The target is a nuclear transport factor 2 family protein from Brevibacterium.

Target sequence: MTDDQLIGRSADEKTRAQVNAFLHAYGASLRTFDADTSAGLWGEPGMVISDEFAGVLDSREEMAAGLQQGYPRYQQLGLADIAHELLGCRAITDKLILADVRWLFYDSQGRLLTEGLYVYLLRRDRDGLRAYTAVAVDEAERINELTRRQAAAALEAKRHAGGAEGSQG

Starting binder: GLLELARELAQAYFDKDPEKFEKLWPELSEARKEYIRSGKLKKSKGQIFVLYTYFMYYFMGFIEESDTPDEAVAKLEELLQ

This is the structural model for those sequences.
């Protein structure tokens, strides 16, 4: 299999290292609930696209506010750590880089809870790489499935407790 | 509609009926996509994106906080305002 017909070229090792550093910084900012740092790694305006949604994030201030609202939900889902795998990296131009990424979400015991696939269009701005577009390939579906599994488990626990009703309350 | 499916899912949860719960889950999940595409929400684009991703999670939280399906649906209605 070959991708000789694709626009751009496979990123060199320096560019791949820069992209991995960007992804590490972004993941670290999510782990620490640092919405300002997370938002600062985005371009202005930024765009998120999925099969079901396309939206422009008008400012970093708006993005940071939205992230701040979402952080408690990460904790309640049990997400304690995040890592990434860089699956593909192409330099479309000297400044525009397309990155295929798998995000990995772990609980506090180091078990993989879920994962998500993204494609990022990054640009080399004066002060570093920023994400201008993210394609959320399957995140909403993965969160939905994780939620379903947790809800089904809670329901089953209630069924067992209900069978011993005098002691559960 | 969306709210009726939500009520049915909540009812299945309170009735401890896993078969009905699992059947309704994808139906409600699909209905939420249609609702968000409708443009009825008066929220910022960032808020809509987060709601889209975590809709089912928010609703399960309302179910856990509630004593009845109607109470859970009322909280969902408030969120969607």
């Amino acid at each position: 299999m070959t991708d000789d017909q694709l626009i751009g070229r496979s990123a060199d090792e320096k560019t791949r290292a820069q992209v991995n550093a960007f992804l590490h910084a972004y993941g670290a900012s999510l782990r620490t609930f640092d919405a300002d740092t997370s938002a600062g790694l985005w371009g202005e305006p930024g765009m998120v696209i999925s099969d079901e949604f396309a939206g422009v994030l008008d400012s970093r201030e708006e993005m940071a506010a939205g992230l701040q609202q979402g952080y408690p939900r990460y904790q309640q889902l049990g997400l304690a750590d995040i890592a990434h795998e860089l699956l593909g990296c192409r330099a479309i131009t000297d400044k525009l880089i397309l990155a295929d990424v798998r995000w990995l979400f772990y609980d506090s015991q180091g078990r993989l809870l879920t994962e998500g696939l993204y494609v990022y269009l990054l640009r080399r701005d004066r002060d570093g790489l920023r994400a201008y577009t993210a394609v959320a390939v399957d995140e909403a579906e993965r969160i939905n499935e994780l939620t379903r599994r947790q809800a089904a488990a809670a329901l089953e626990a209630k069924r067992h407790a209900g069978g011993a009703e005098g002691s559960q309350g | 509609g969306l709210l009726e499916l939500a009520r049915e899912l909540a009812q299945a949860y309170f009735d401890k009926d896993p078969e009905k719960f699992e059947k309704l889950w994808p139906e409600l999940s699909e209905a939420r996509k249609e609702y968000i595409r409708s443009g009825k929400l008066k929220k910022s684009k960032g808020q809509i994106f987060v709601l889209y991703t975590y809709f089912m999670y928010y609703f399960m939280g309302f179910i856990e906080e509630s004593d009845t399906p109607d109470e859970a649906v009322a909280k969902l209605e408030e969120l969607l305002q």

All structures and binding outcomes here are predictions, with no laboratory measurement behind them.

## Mutant 1: K45→P

In the starting binder, our first reference, K45 on helix 3 only grazes target F53, V56 and E62. What does proline do here?

Result: The modelled interface improves, and this mutant becomes the reference. P45 rests against target G55 and V56. Its compact, nonpolar ring probably fits this strand surface better than a flexible, charged lysine.

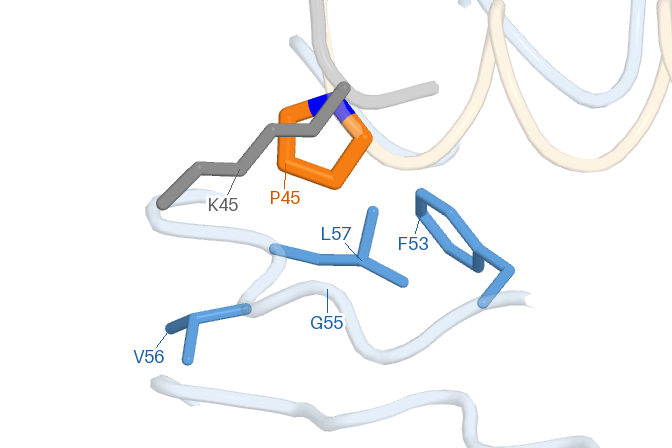
K45→P near target F53, G55, V56 and L57, with the old side chain gray, the new one orange and target residues blue. The close-ups each come from a single predicted structure, whose polar contacts are dashed; the discussion ignores those that don't recur across predictions.

## Mutant 2: E22→D

Binder E22, on helix 2, forms a salt bridge with target R148. Does shortening the acid matter?

Result: The mutation is predicted to be neutral, so E22 stays. D22 hardly reaches R148, suggesting that the bridge adds little.

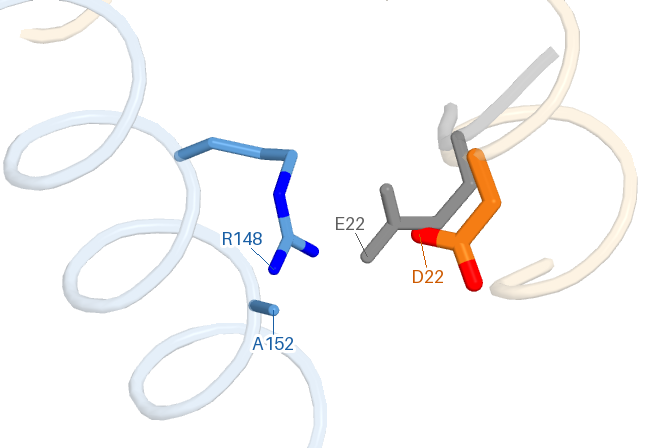
E22→D beside target R148 and A152.

## Mutant 3: K33→R

Further along helix 2, K33 lies against target E52. How does arginine compare?

Result: It scores level with the reference and is not kept. R33 still meets E52 and forms a salt bridge with target E141, but either long, positive side chain seems to serve.

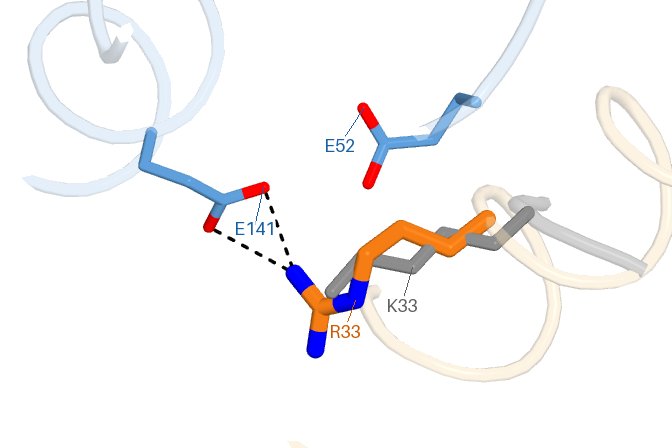
K33→R with target E52 and E141.

## Mutant 4: K33→H

What if the same lysine, which leans on target E52, becomes histidine?

Result: The modelled interface deteriorates, and K33 remains. H33 still touches E52, but binder R37 loses its salt bridge to that residue. Shorter and mostly uncharged, histidine may suit this acidic patch less well than lysine or arginine.

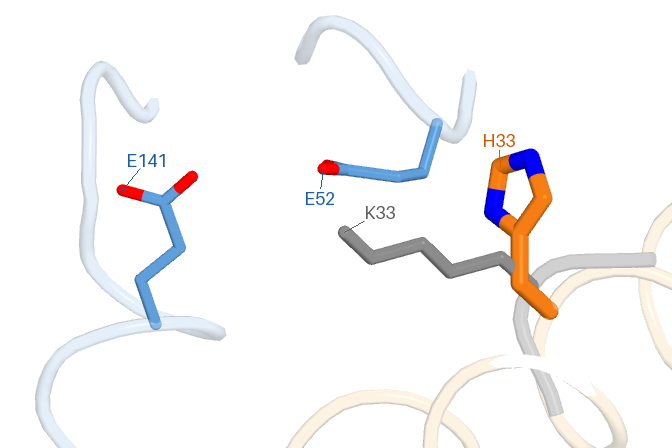
K33→H with target E52 and E141.

## Mutant 5: Y57→A

Y57, on binder helix 3, contacts target R73, Q76, L77 and T147. What happens when it is cut back to alanine?

Result: This mutant scores above the reference and replaces it, carrying P45 and A57 forward. A57 still touches R73 and L77 and makes a backbone hydrogen bond to Q76. Elsewhere, binder I36 gains contact with target F53, while binder V50 and Y54 part from target Q69 and Y74, respectively. The smaller side chain may let the binder settle more comfortably against the target's helices.

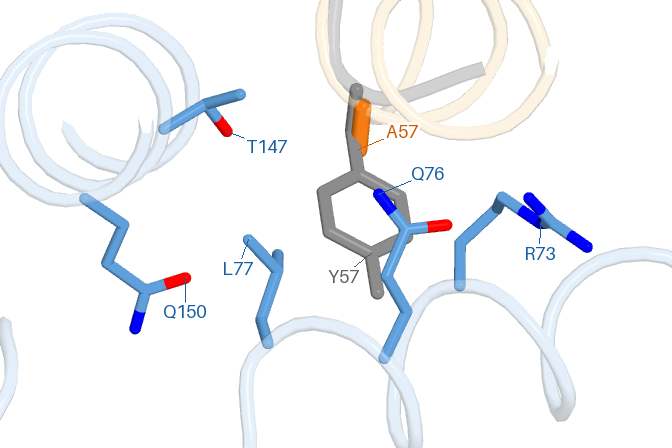
Y57→A among target R73, Q76, L77, T147 and Q150.

## Mutant 6: Y13→F

On helix 1, Y13 sits against target L155. Does removing its hydroxyl make a difference?

Result: By the model, binding is about as likely as before, and the reference stands. F13 touches target L155 and K158, so the ring appears sufficient. Binder Q47 gains a backbone hydrogen bond to target Q69, while binder K16 leaves L155 and binder E64 loses its salt bridge to K158.

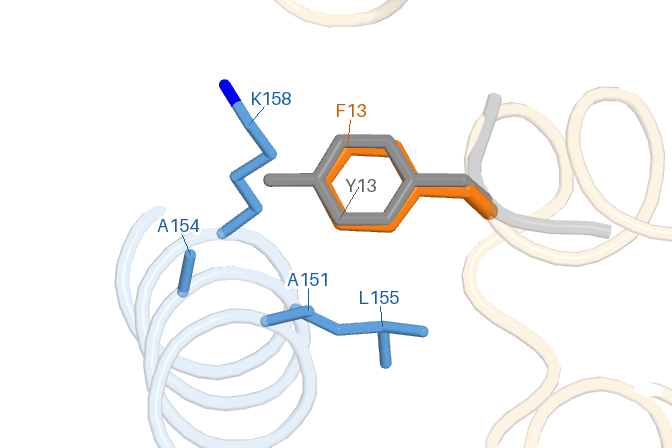
Y13→F near target A151, A154, L155 and K158.

## Mutant 7: P18→D

P18, early in binder helix 2, touches target R159. How does an acid fare there?

Result: The predicted effect is neutral, and P18 is retained. D18 contacts target L155 and forms a salt bridge with R159, but also lies near target E156. Attraction and repulsion may cancel.

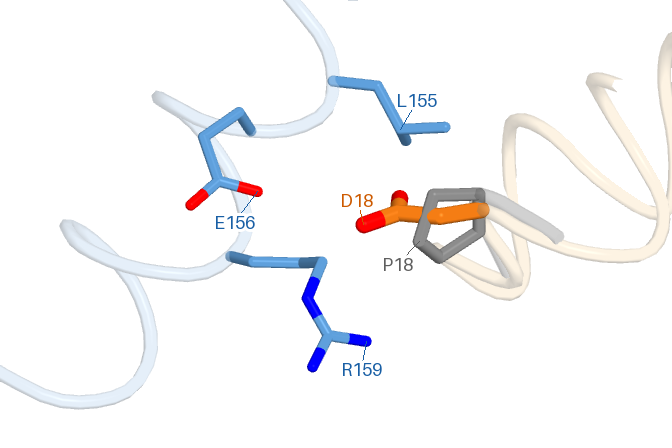
P18→D beside target L155, E156 and R159.

## Mutant 8: E64→K

On helix 3, E64 makes a salt bridge with target K158. What follows from reversing its charge?

Result: The mutant scores far below the reference and is dropped. K64 has no stable contact with the target. Since Y13→F loses the same bridge without penalty, the likelier cause is the positive charge brought toward K158.

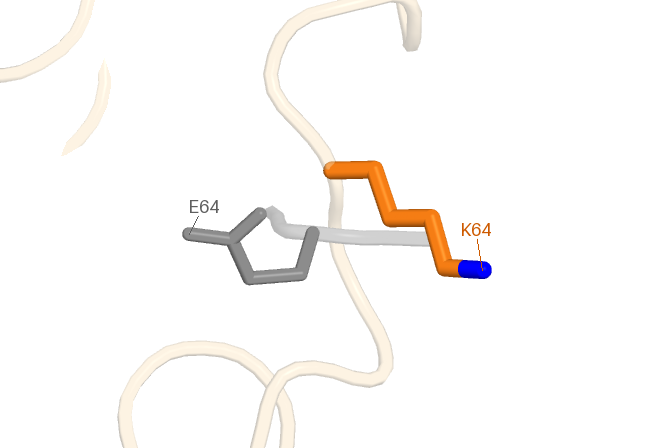
E64→K, with the old binder overlaid on the new pose and no target residue close enough to draw.

## Mutant 9: K16→A

Binder loop residue K16 touches target L155, K158 and R159, with a backbone hydrogen bond to R159. What does alanine change?

Result: The modelled interface holds steady, and the reference keeps K16. A16 touches only R159, and the bridge from binder E64 to K158 disappears again. Neither that bridge nor the long side chain at position 16 looks essential.

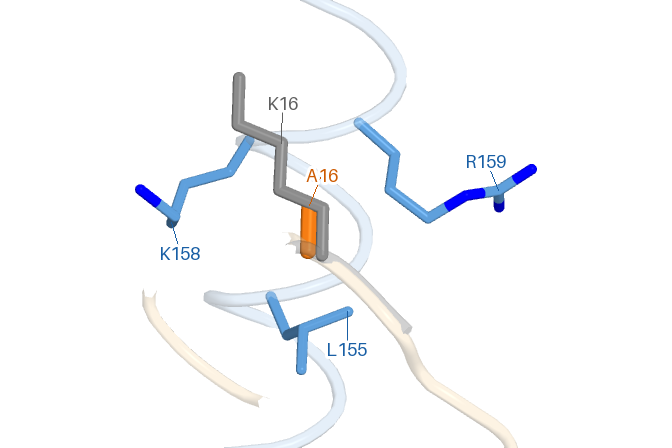
K16→A near target L155, K158 and R159.

## Mutant 10: R32→T

R32, on helix 2, pairs with the opposite charge of target E141. How does a short, uncharged threonine compare?

Result: The two score about the same, so R32 stays. T32 makes no lasting target contact, and binder I36 slips off target F53. This salt bridge also seems dispensable, perhaps because water competes for the charges.

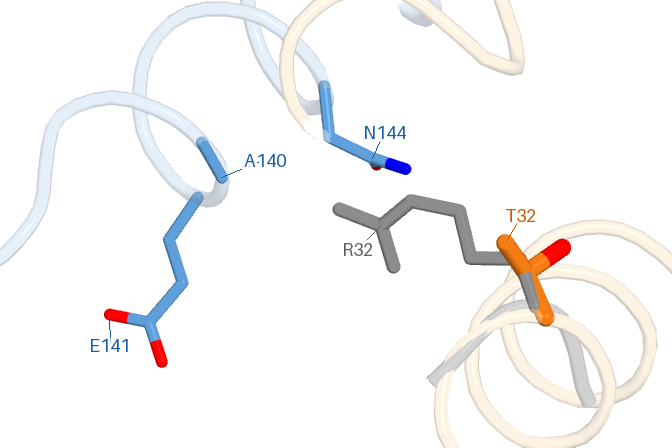
R32→T with target A140, E141 and N144.

## Mutant 11: D17→K

D17, in the binder's first loop, only brushes target L155. Does its charge matter?

Result: The reversal is predicted to be neutral and is not adopted. K17 likewise just skims L155, so the position is probably too peripheral to count.

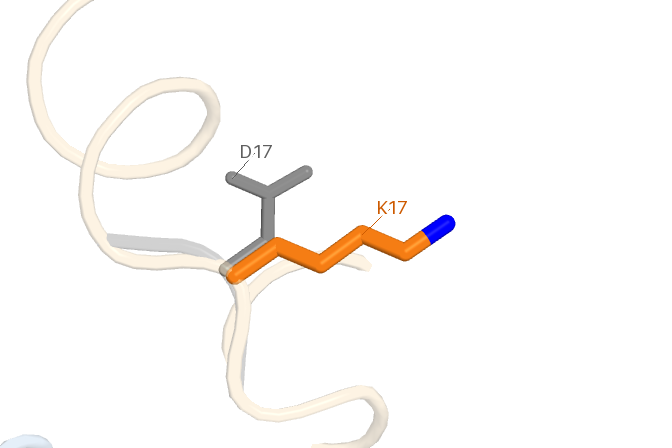
D17→K, with no target residue near enough to be shown.

## Mutant 12: F49→M

F49, on helix 3, covers target strand residues V48, F53 and A136. What if flexible methionine replaces the ring?

Result: Predicted binding is little changed, leaving the reference in place. M49 contacts only V48, and binder I36 loses F53. The contacts do not explain why this sparser packing is tolerated.

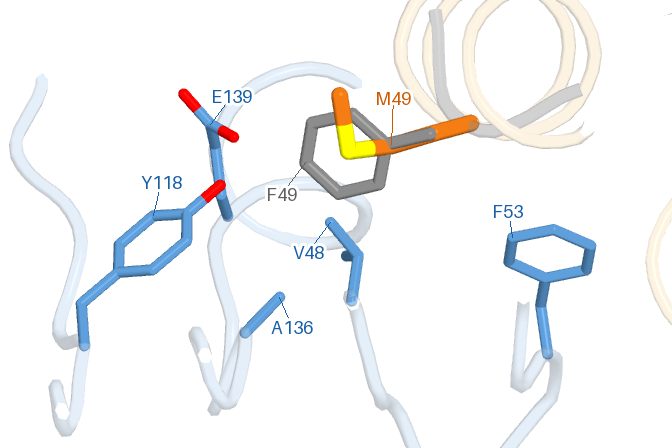
F49→M among target V48, F53, Y118, A136 and E139.

## Mutant 13: Y58→H

On helix 3, Y58 lies against target R73 and hydrogen-bonds to the backbone of target Q69. How does a smaller polar ring do?

Result: It scores on a par with the reference, which keeps Y58. H58 both touches and hydrogen-bonds to R73, while binder V50 and Y54 pick up target G66 and Y74, respectively. One hydrogen bond may simply substitute for another.

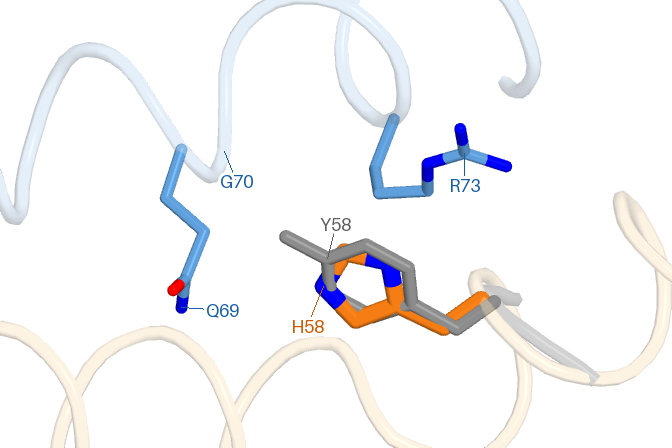
Y58→H beside target Q69, G70 and R73.

## Mutant 14: F49→R

Binder F49 meets a nonpolar patch of target V48, F53 and A136. What does a charged arginine do there?

Result: The modelled interface neither improves nor deteriorates, so F49 remains. R49 keeps V48 and F53 and forms a salt bridge with target E139. Binder V50 gains target Q69, while binder I36 loses F53. Like methionine, arginine has a long side chain that may partly stand in for the ring.

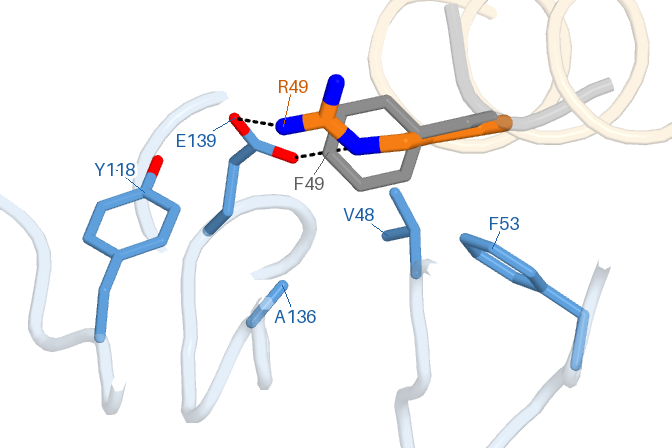
F49→R among target V48, F53, Y118, A136 and E139.

## Mutant 15: Y54→R

Y54, on helix 3, nestles against target R73, L77 and I143. What is the effect of arginine here?

Result: The mutation is predicted to be deleterious and is discarded. R54 touches R73, hydrogen-bonds to target Y74 and forms a salt bridge with target E139, but gives up L77 and I143. Binder T53 shifts from E139 to target A140, and binder W25 and I36 lose target A151 and F53, respectively. Lost nonpolar packing and a positive charge beside R73 plausibly outweigh the new bonds.

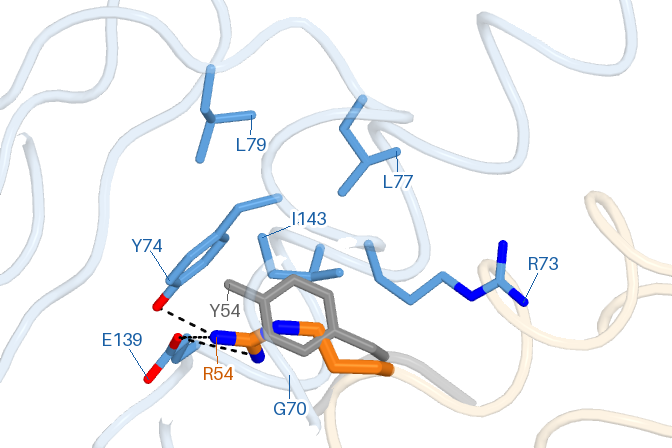
Y54→R amid target R73, Y74, L77, E139 and I143.

## What this target wants

The best design carries K45→P/Y57→A and is far more likely to bind than the start, by the model.

Final binder: GLLELARELAQAYFDKDPEKFEKLWPELSEARKEYIRSGKLKKSPGQIFVLYTYFMAYFMGFIEESDTPDEAVAKLEELLQ

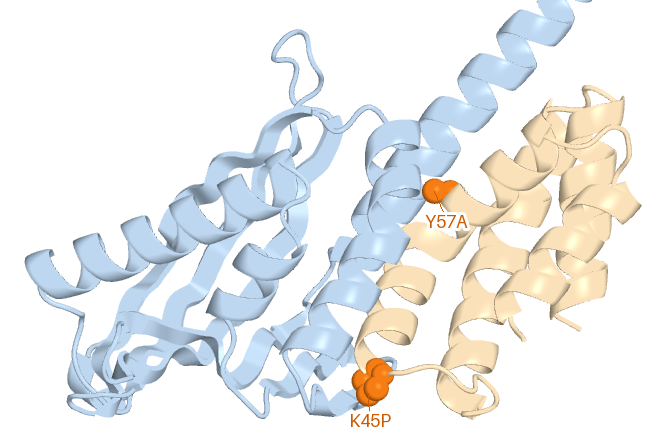
The final complex, with the target pale blue, the binder pale orange and the side chains from K45→P/Y57→A as orange spheres.

On binder helix 3, the predictions favor compact side chains at two sites: proline at 45 against target G55 and V56, and alanine at 57 against target R73 and L77. They prefer tyrosine to arginine at 54, whereas 49 accepts phenylalanine, methionine or arginine. On helix 2, they favor a long, positive residue at 33, near target E52 and E141. Binder F21, W25 and M60 also cover the target helix around A151, and binder R37 and Y52 meet target E52, though none of these is mutated here.

Individual salt bridges often come and go with little predicted effect. The choices to avoid are histidine at binder position 33, arginine at 54 and, above all, lysine at 64, where glutamate faces target K158.